The target is a universal stress protein family protein from Cytophagaceae.

Target sequence: MKTAFYATDCSVDSALALRRWQTANPNESLRLTILHSYDLDDSLALTRETYRAAKQQAKARLDQWLEMLTQSWAGELNPETLLASPELAITMHLLLRSYDFLLLDEQVISETILHQTKVKVCRLTDHELCLLTI

Starting nanobody, numbered sequentially along the chain: QVQLQESGGGLVQPGGSLRLSCAASGFIPNIYLDSWVRQAPGEGREWVSFIIVVDGDTYYADSVKGRFTIARDNVKNTLYLLMDSLKSDDTAVYYCAKNKRRSPPLDFDYWGQGTQVTVSS

Predicted structure:
Amino acid sequence: MKTAFYATDCSVDSALALRRWQTANPNESLRLTILHSYDLDDSLALTRETYRAAKQQAKARLDQWLEMLTQSWAGELNPETLLASPELAITMHLLLRSYDFLLLDEQVISETILHQTKVKVCRLTDHELCLLTI
Amino acid sequence: QVQLQESGGGLVQPGGSLRLSCAASGFIPNIYLDSWVRQAPGEGREWVSFIIVVDGDTYYADSVKGRFTIARDNVKNTLYLLMDSLKSDDTAVYYCAKNKRRSPPLDFDYWGQGTQVTVSS
């Protein structure tokens, strides 16, 4: 089973982009990790309580966002949250885990990190949809 | 300026165990991530494991999951890496690294001197 990683801001546009990609790539049994990177309000100090509250809200937002992908994903769908910038969250995942594909909206990731991990990048905002080849 | 010092490295046979420690020379407030990072000769840096300090959530690289354990002693302000079932692929210099919440990726706010781990028969 091929693996893919996608970081979402939980926006409508993010869901539409992923749905377009999914339709163009009807591969069976993809294991998709979907990560919502979140942050605290600048006015809040990082404490156990503010972290717990923010994490719960991020999880709820991600769960609600996942409903916009509608029915079942053909393979596995692994939702995660992380208190981090999108760039940090993607970097941490690429360095800690192995993925066949990295799905990106407009995020910028160091070419050194991409080369080190050998992950295939698919940009969802490109004019032509990234297609998986067997 | 606060300094980080790793210890506990050494030469060990495959299947062996080591315990790495990271001590700080002073108090460091507002650390978000406590990490172990390793680098083998001729390779890039690999994030081995990290712990989110505020709640103790731990994360591991796939290459070490189930074999390594990260732990933090808040009283001693010491970070540990317990390494079991060591393989030759684990041979590297191991660094502890610490970040505040909004630091850029791989731009660690505090970075240790490193301790050598060598796994060979």
């Amino acid at each position: 089973m091929k693996t893919a990683f996608y970081a979402t801001d939980c926006s409508v546009d993010s869901a539409l982009a992923l749905r377009r990609w999914q339709t163009a790539n009807p591969n069976e049994s993809l294991r998709l990790t979907i990560l919502h990177s979140y942050d605290l309000d600048d006015s809040l100090a990082l404490t156990r309580e503010t972290y717990r509250a923010a994490k719960q809200q991020a999880k709820a937002r991600l769960d609600q966002w996942l409903e916009m992908l509608t029915q079942s994903w053909a393979g596995e769908l692994n939702p995660e949250t992380l208190l981090a910038s999108p760039e940090l969250a993607i970097t941490m995942h690429l360095l800690l885990r192995s993925y066949d594909f990295l799905l990106l909206d407009e995020q910028v990731i160091s070419e050194t990190i991409l080369h080190q991990t050998k992950v295939k990048v698919c940009r969802l905002t490109d004019h032509e949809l990234c297609l998986l080849t067997i | 300026q606060v300094q980080l010092q790793e210890s506990g490295g050494g030469l060990v046979q495959p299947g062996g165990s080591l315990r790495l420690s990271c001590a700080a020379s002073g108090f460091i407030p507002n650390i978000y991530l406590d990490s172990w990072v390793r680098q083998a000769p001729g390779e890039g840096r690999e994030w081995v494991s990290f712990i989110i300090v505020v709640d103790g959530d731990t994360y591991y690289a796939d290459s070490v999951k189930g074999r390594f354990t990260i732990a933090r002693d808040n009283v001693k302000n010491t970070l540990y890496l317990l390494m079991d079932s060591l393989k030759s692929d684990d041979t590297a210099v191991y660094y502890c690294a610490k970040n505040k919440r909004r630091s850029p990726p791989l731009d660690f706010d505090y970075w240790g001197q490193g301790t050598q781990v060598t796994v060979s028969s």

All the complexes here were modeled, and the binding outcomes drawn from them are predictions, not measurements.

The first step set Arg102Val and Pro105Gly against the starting nanobody, and the predicted advantage went to the original. In the binder's CDR3 loop, Arg102 had formed salt bridges with target Asp39 and Asp42 and a hydrogen bond to the Leu40 backbone, while Pro105 had rested against target Glu87, Leu88 and Thr91. The variant could not be placed reliably on the target. Losing the charge, loosening the loop with glycine, or both could have been responsible.

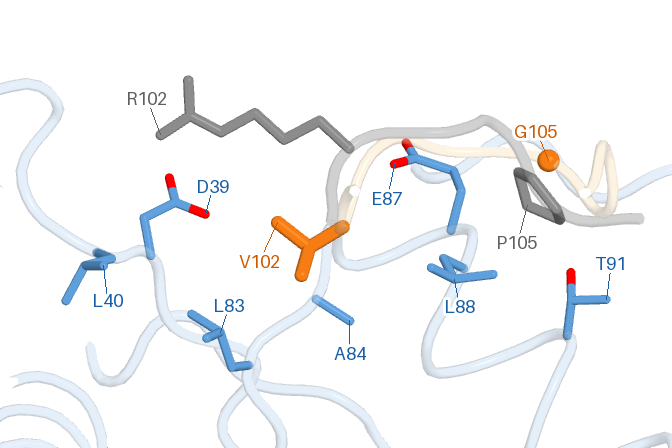
Arg102Val and Pro105Gly, with old side chains in gray, new ones in orange, and target residues including Asp39, Leu40, Glu87, Leu88 and Thr91 in blue. Dashes in these pictures mark polar contacts in a single prediction; the discussion ignores those that don't recur across predictions.

With Val54Pro and Leu106Ile, modeled binding paralleled that of the parent sequence, meaning the best design so far, which stayed in place. In CDR2, Val54 had touched target Thr47, Arg48 and Tyr51; proline, also small and nonpolar, touched Leu46 and Tyr51. In CDR3, isoleucine gave up Leu106's contact with target Leu95.

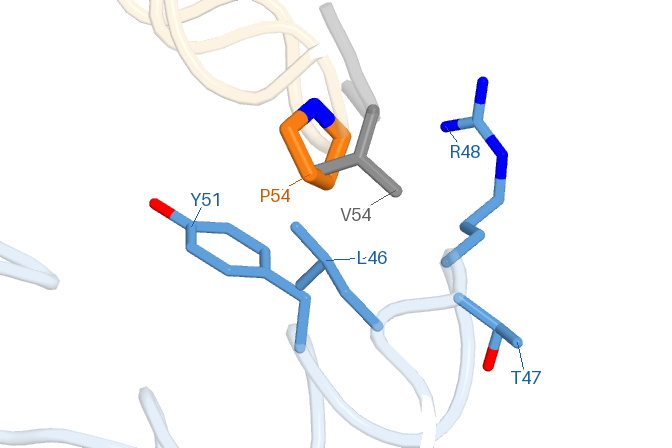
Val54Pro beside target Leu46, Thr47, Arg48 and Tyr51.

Predicted affinity after Asp57Glu stood level with that of the parent sequence, so the swap was not kept. Either acid at this CDR2 position formed a salt bridge with target Lys55, suggesting room for a longer side chain. Binder Asp55 also gained a hydrogen bond to target Tyr51, with no evident benefit.

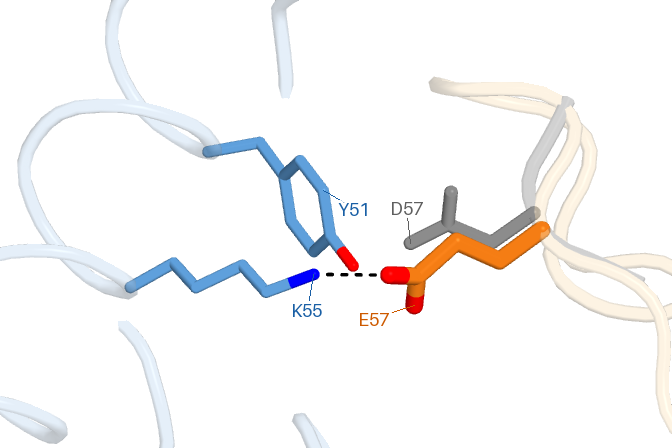
Asp57Glu with target Tyr51 and Lys55.

For Tyr32Val, computed binding was lower. This CDR1 tyrosine had both leaned on target Leu83 and hydrogen-bonded to its backbone, and the valine variant had no dependable placement. Valine is much shorter and lacks a hydroxyl, so it probably could not do either job.

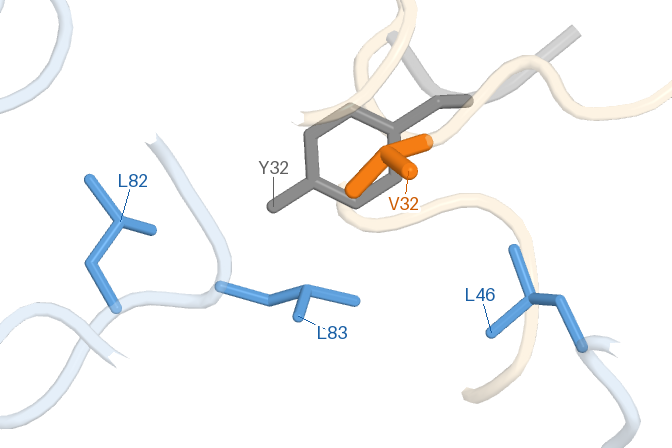
Tyr32Val near target Leu46, Leu82 and Leu83.

Introduced into CDR1, Asn30Gly was a neutral change for predicted binding and was not carried forward. Neither residue made lasting contact with the target. Binder Arg101 lost its packing against target Leu40, apparently at little cost.

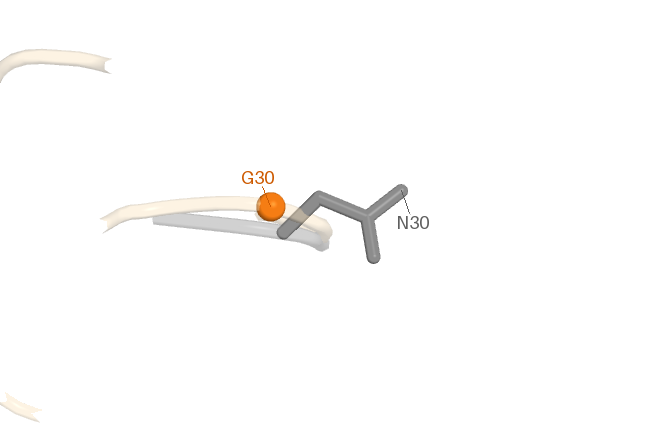
Asn30Gly, with no target residue close enough to draw.

Together, Tyr32Trp and Asp55Phe sharply reduced predicted affinity. Binder Tyr32 had held target Leu83, and Asp55 in CDR2 had lain against target Tyr51; with both replaced, no convincing complex emerged. The larger rings may have crowded the interface or removed useful polar groups, but neither swap could be blamed individually.

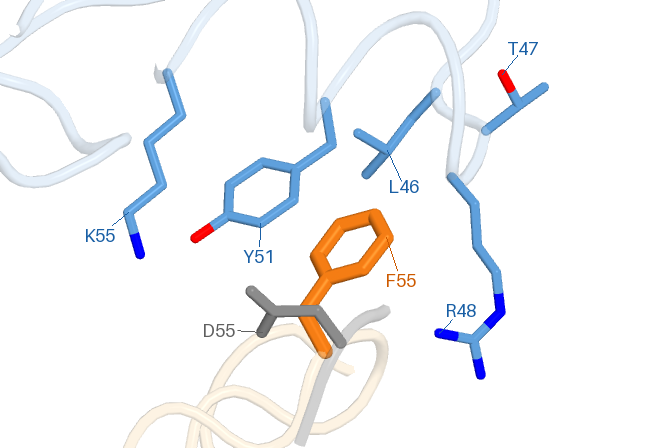
Asp55Phe with target Leu46, Thr47, Arg48, Tyr51 and Lys55.

Asp109Glu versus the parent sequence gave the predicted advantage to the variant. Neither acid at this CDR3 position steadily touched the target, but contacts changed elsewhere. Binder Tyr59 picked up target Leu82, and binder Leu106 picked up Thr91. Meanwhile, binder Arg45, Trp47 and Arg101 lost contacts with target Gln116, Met92 and Leu40, respectively. This mixed exchange did not clearly explain the gain. The Glu109 variant became the parent sequence.

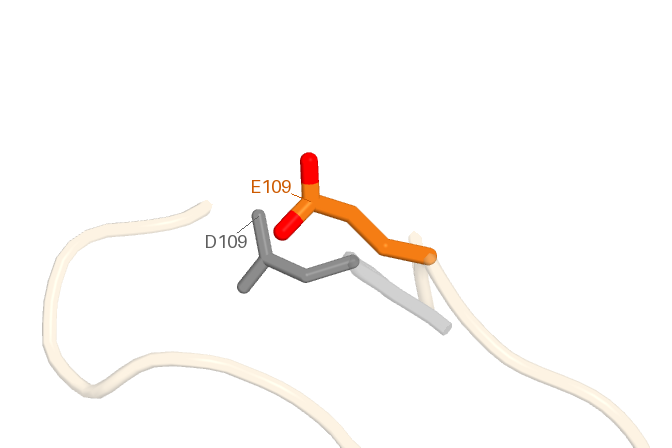
Asp109Glu, with no target residue within drawing range.

The variant carrying Asn30Gly and Asn99Arg greatly underperformed the new parent sequence in modeled binding. Neither asparagine, in CDR1 or CDR3, had made a steady target contact, yet the variant could not be positioned with confidence. Asn30Gly had been harmless earlier, which cast suspicion on Arg99 or the combination, though the contacts offered no explanation.

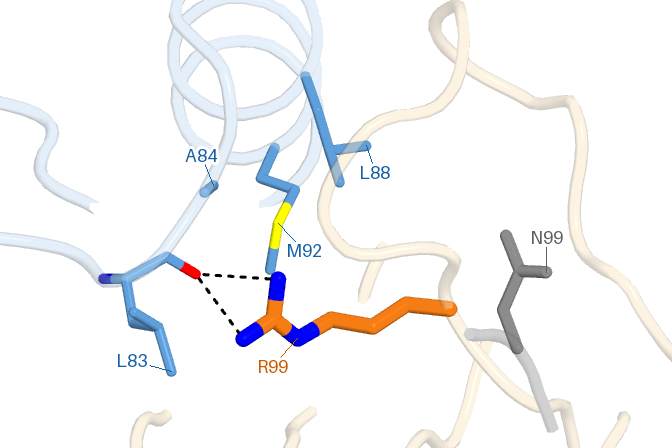
Asn99Arg near target Leu83, Ala84, Leu88 and Met92.

Computed affinity after Tyr32Met stood below that of the parent sequence. Tyrosine's packing and backbone hydrogen bond at target Leu83 disappeared, the binder shifted, and methionine only grazed target Leu96. Binder Asp57 and Asp62 lost hydrogen bonds to target Tyr51 and Leu96, respectively, and binder Tyr59 left Leu82. As with valine, a nonpolar side chain seemed unable to replace tyrosine's ring and hydroxyl as an anchor.

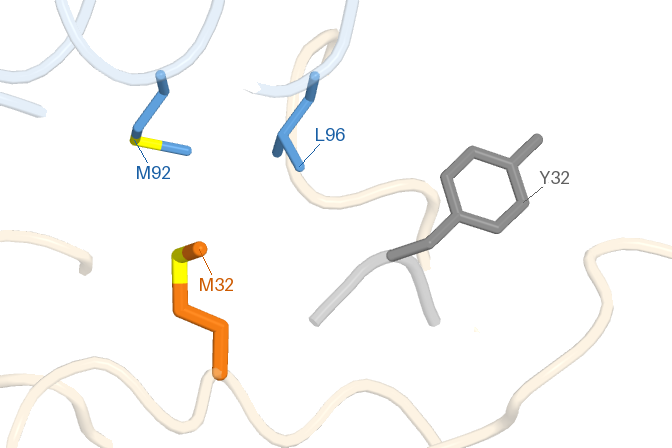
Tyr32Met with target Met92 and Leu96, the old binder laid onto the new pose.

For Val54Glu with Leu106Met, predicted binding was far lower. In the parent sequence, Val54 had nestled against target Leu46, Thr47 and Tyr51, and Leu106 against target Thr91 and Ile113. The variant had no trustworthy bound arrangement. Burying a charge where valine and proline had fitted may have been costly, although the methionine could also have contributed.

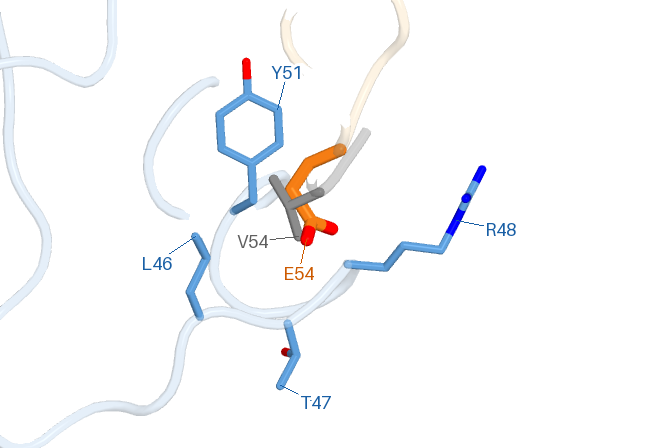
Val54Glu beside target Leu46, Thr47, Arg48 and Tyr51.

Introduced into CDR1, Asp34Glu was a setback for modeled binding. Neither acid engaged the target steadily, but binder Asp62 lost its packing with target Arg97, and binder Leu106 lost Thr91. Any effect of the longer side chain was probably indirect.

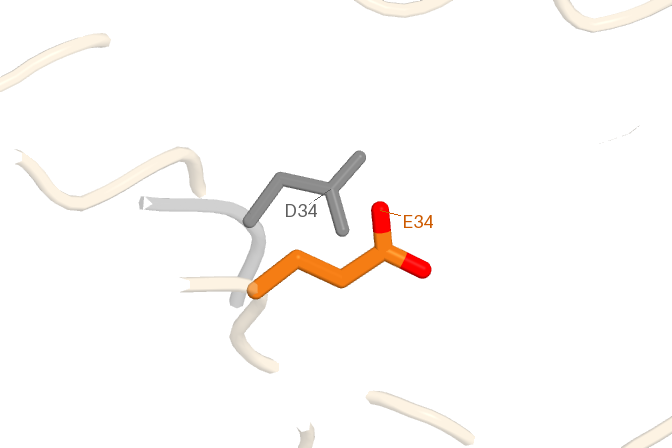
Asp34Glu, with no target residue near enough to show.

Pairing Asp34Glu with Asn99Leu greatly enhanced predicted affinity. Glu34 still made no lasting target contact, but Leu99 settled against target Leu88, a hydrophobic contact that asparagine had not made. Binder Arg101 also moved its packing from target Leu83 to Leu46. Since Asp34Glu alone had hurt, adding Leu99 made the difference, plausibly by covering that nonpolar surface. Whether leucine needed Glu34 was not tested. Both swaps joined Glu109 in the parent sequence.

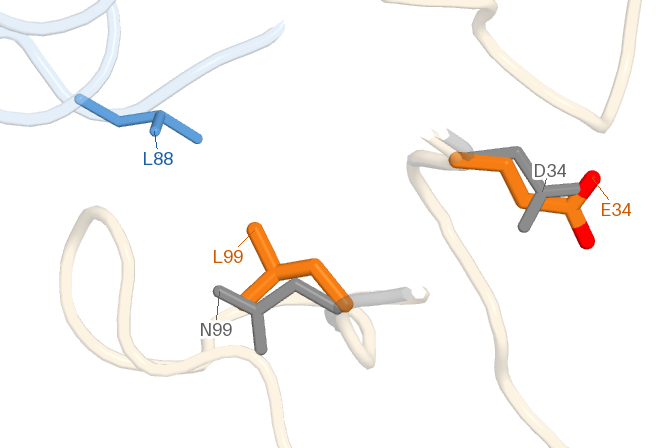
Asn99Leu and Asp34Glu with target Leu88.

Between Arg101Asn and the parent sequence, the predicted advantage lay with the parent. In CDR3, Arg101 had formed a salt bridge with target Asp39 and rested on Leu46, whereas the short, neutral asparagine merely brushed Leu88. Binder Leu99 and Pro105 also lost their packing against target Leu88 and Thr91, respectively, suggesting that arginine helped seat the loop.

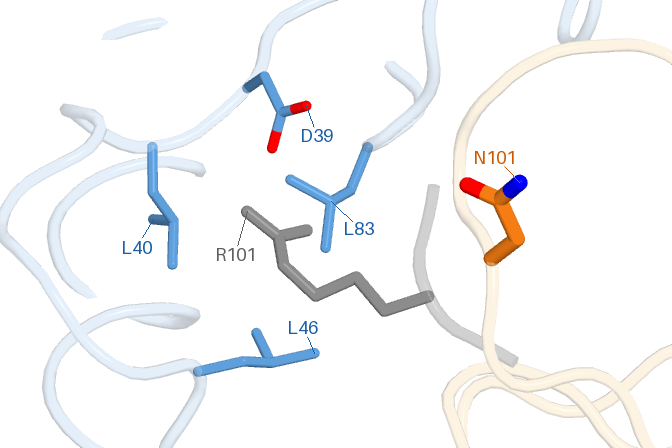
Arg101Asn with target Asp39, Leu40, Leu46 and Leu83.

The variant combining Arg101Asn and Glu109Asp underperformed the parent sequence by a wide margin in computed binding. The salt bridge to target Asp39 was gone again, Asn101 only skimmed target Leu46, and binder Leu99 lost Leu88. Position 109 still had no steady target contact. The larger drop than with Arg101Asn alone supported an indirect benefit from Glu109.

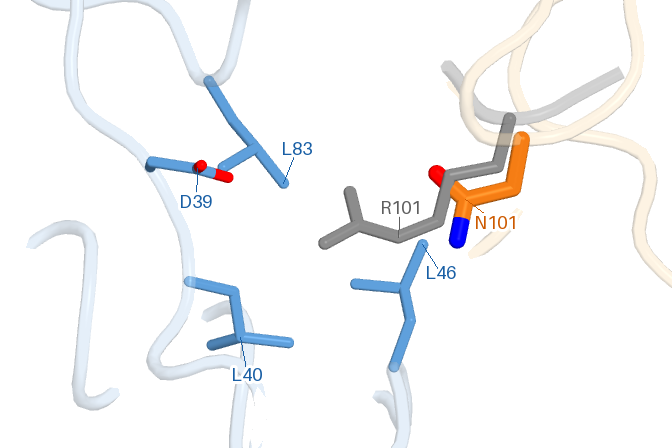
Arg101Asn in the paired variant, near target Asp39, Leu40, Leu46 and Leu83.

Predicted affinity after Leu99Arg stood level with that of the parent sequence, and leucine stayed. Arginine also lay against target Leu88, presumably through the hydrocarbon part of its side chain. Target Leu46 traded binder Arg101 for Tyr32, and binder Leu106 lost target Leu95. Arg99 had fared much worse alongside Gly30 and Asp34, so its effect seemed to depend on the rest of the binder.

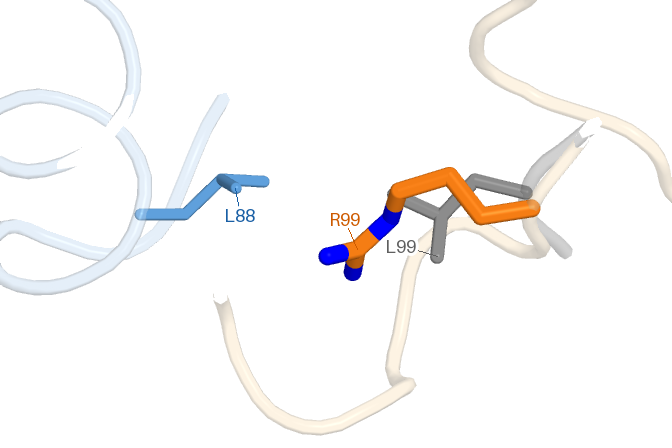
Leu99Arg beside target Leu88.

For Asp57Asn, modeled binding was lower. Binder Asp57 had formed a salt bridge with target Lys55 while touching and hydrogen-bonding to Tyr51; asparagine barely reached Lys55. Binder Asp55 gained a hydrogen bond to target Tyr51 but lost its salt bridge to Arg48 and its packing against Arg52, and binder Ile52 lost Tyr51. Because glutamate had been tolerated earlier, the negative charge was the likely requirement.

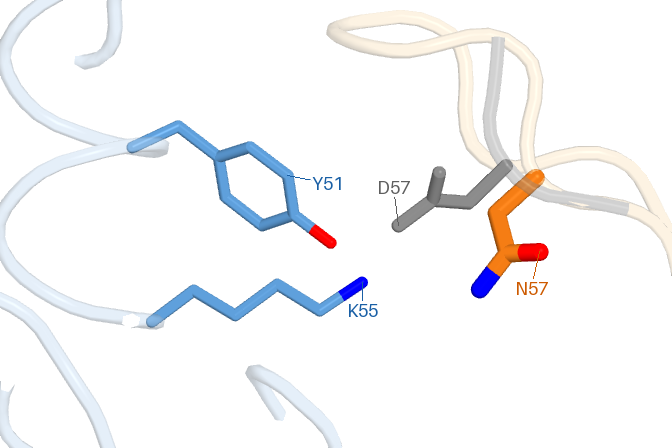
Asp57Asn with target Tyr51 and Lys55.

The best design overall carried Asp34Glu, Asn99Leu and Asp109Glu. It was predicted to bind far better than the starting nanobody, with a confidently modeled interface.

Final sequence: QVQLQESGGGLVQPGGSLRLSCAASGFIPNIYLESWVRQAPGEGREWVSFIIVVDGDTYYADSVKGRFTIARDNVKNTLYLLMDSLKSDDTAVYYCAKLKRRSPPLDFEYWGQGTQVTVSS

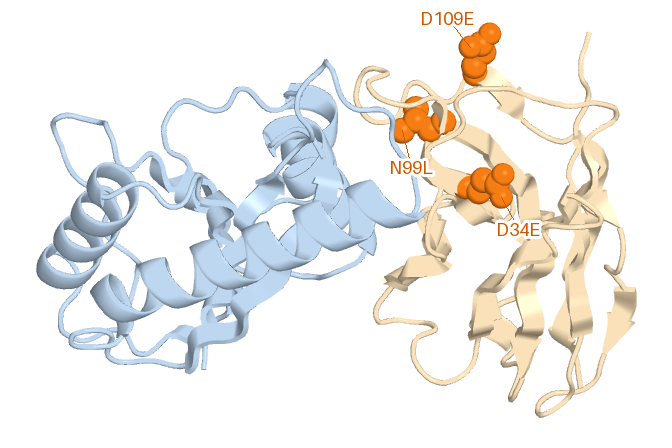
The whole final complex, with the target in pale blue, the binder in pale orange, and the side chains changed from the start as orange spheres.

The predictions favored a binder that met this target's charged patches with opposite charges: Arg101 and Arg102 facing the target's Asp39 and Asp42 patch, an acid at 57 facing target Lys55, and Asp55 near target Arg48 and Arg52. Single swaps supported this at 57 and 101, while 55 and 102 were changed only in pairs. The models also favored tyrosine at 32 against target Leu83, a small nonpolar residue at 54, and leucine or arginine at 99 reaching target Leu88, with Glu34 present. Binder Trp47, Phe50, Pro105 and Leu106 covered the largely hydrophobic target stretch from Leu88 to Leu96, and Glu109 helped without a steady contact of its own.

The predictions argued against replacing Tyr32, neutralizing 57 or 101, and introducing Glu34 alone. On the weaker evidence of paired swaps, they also discouraged a charge at 54, a bulky ring at 55, and giving up Arg102 and Pro105.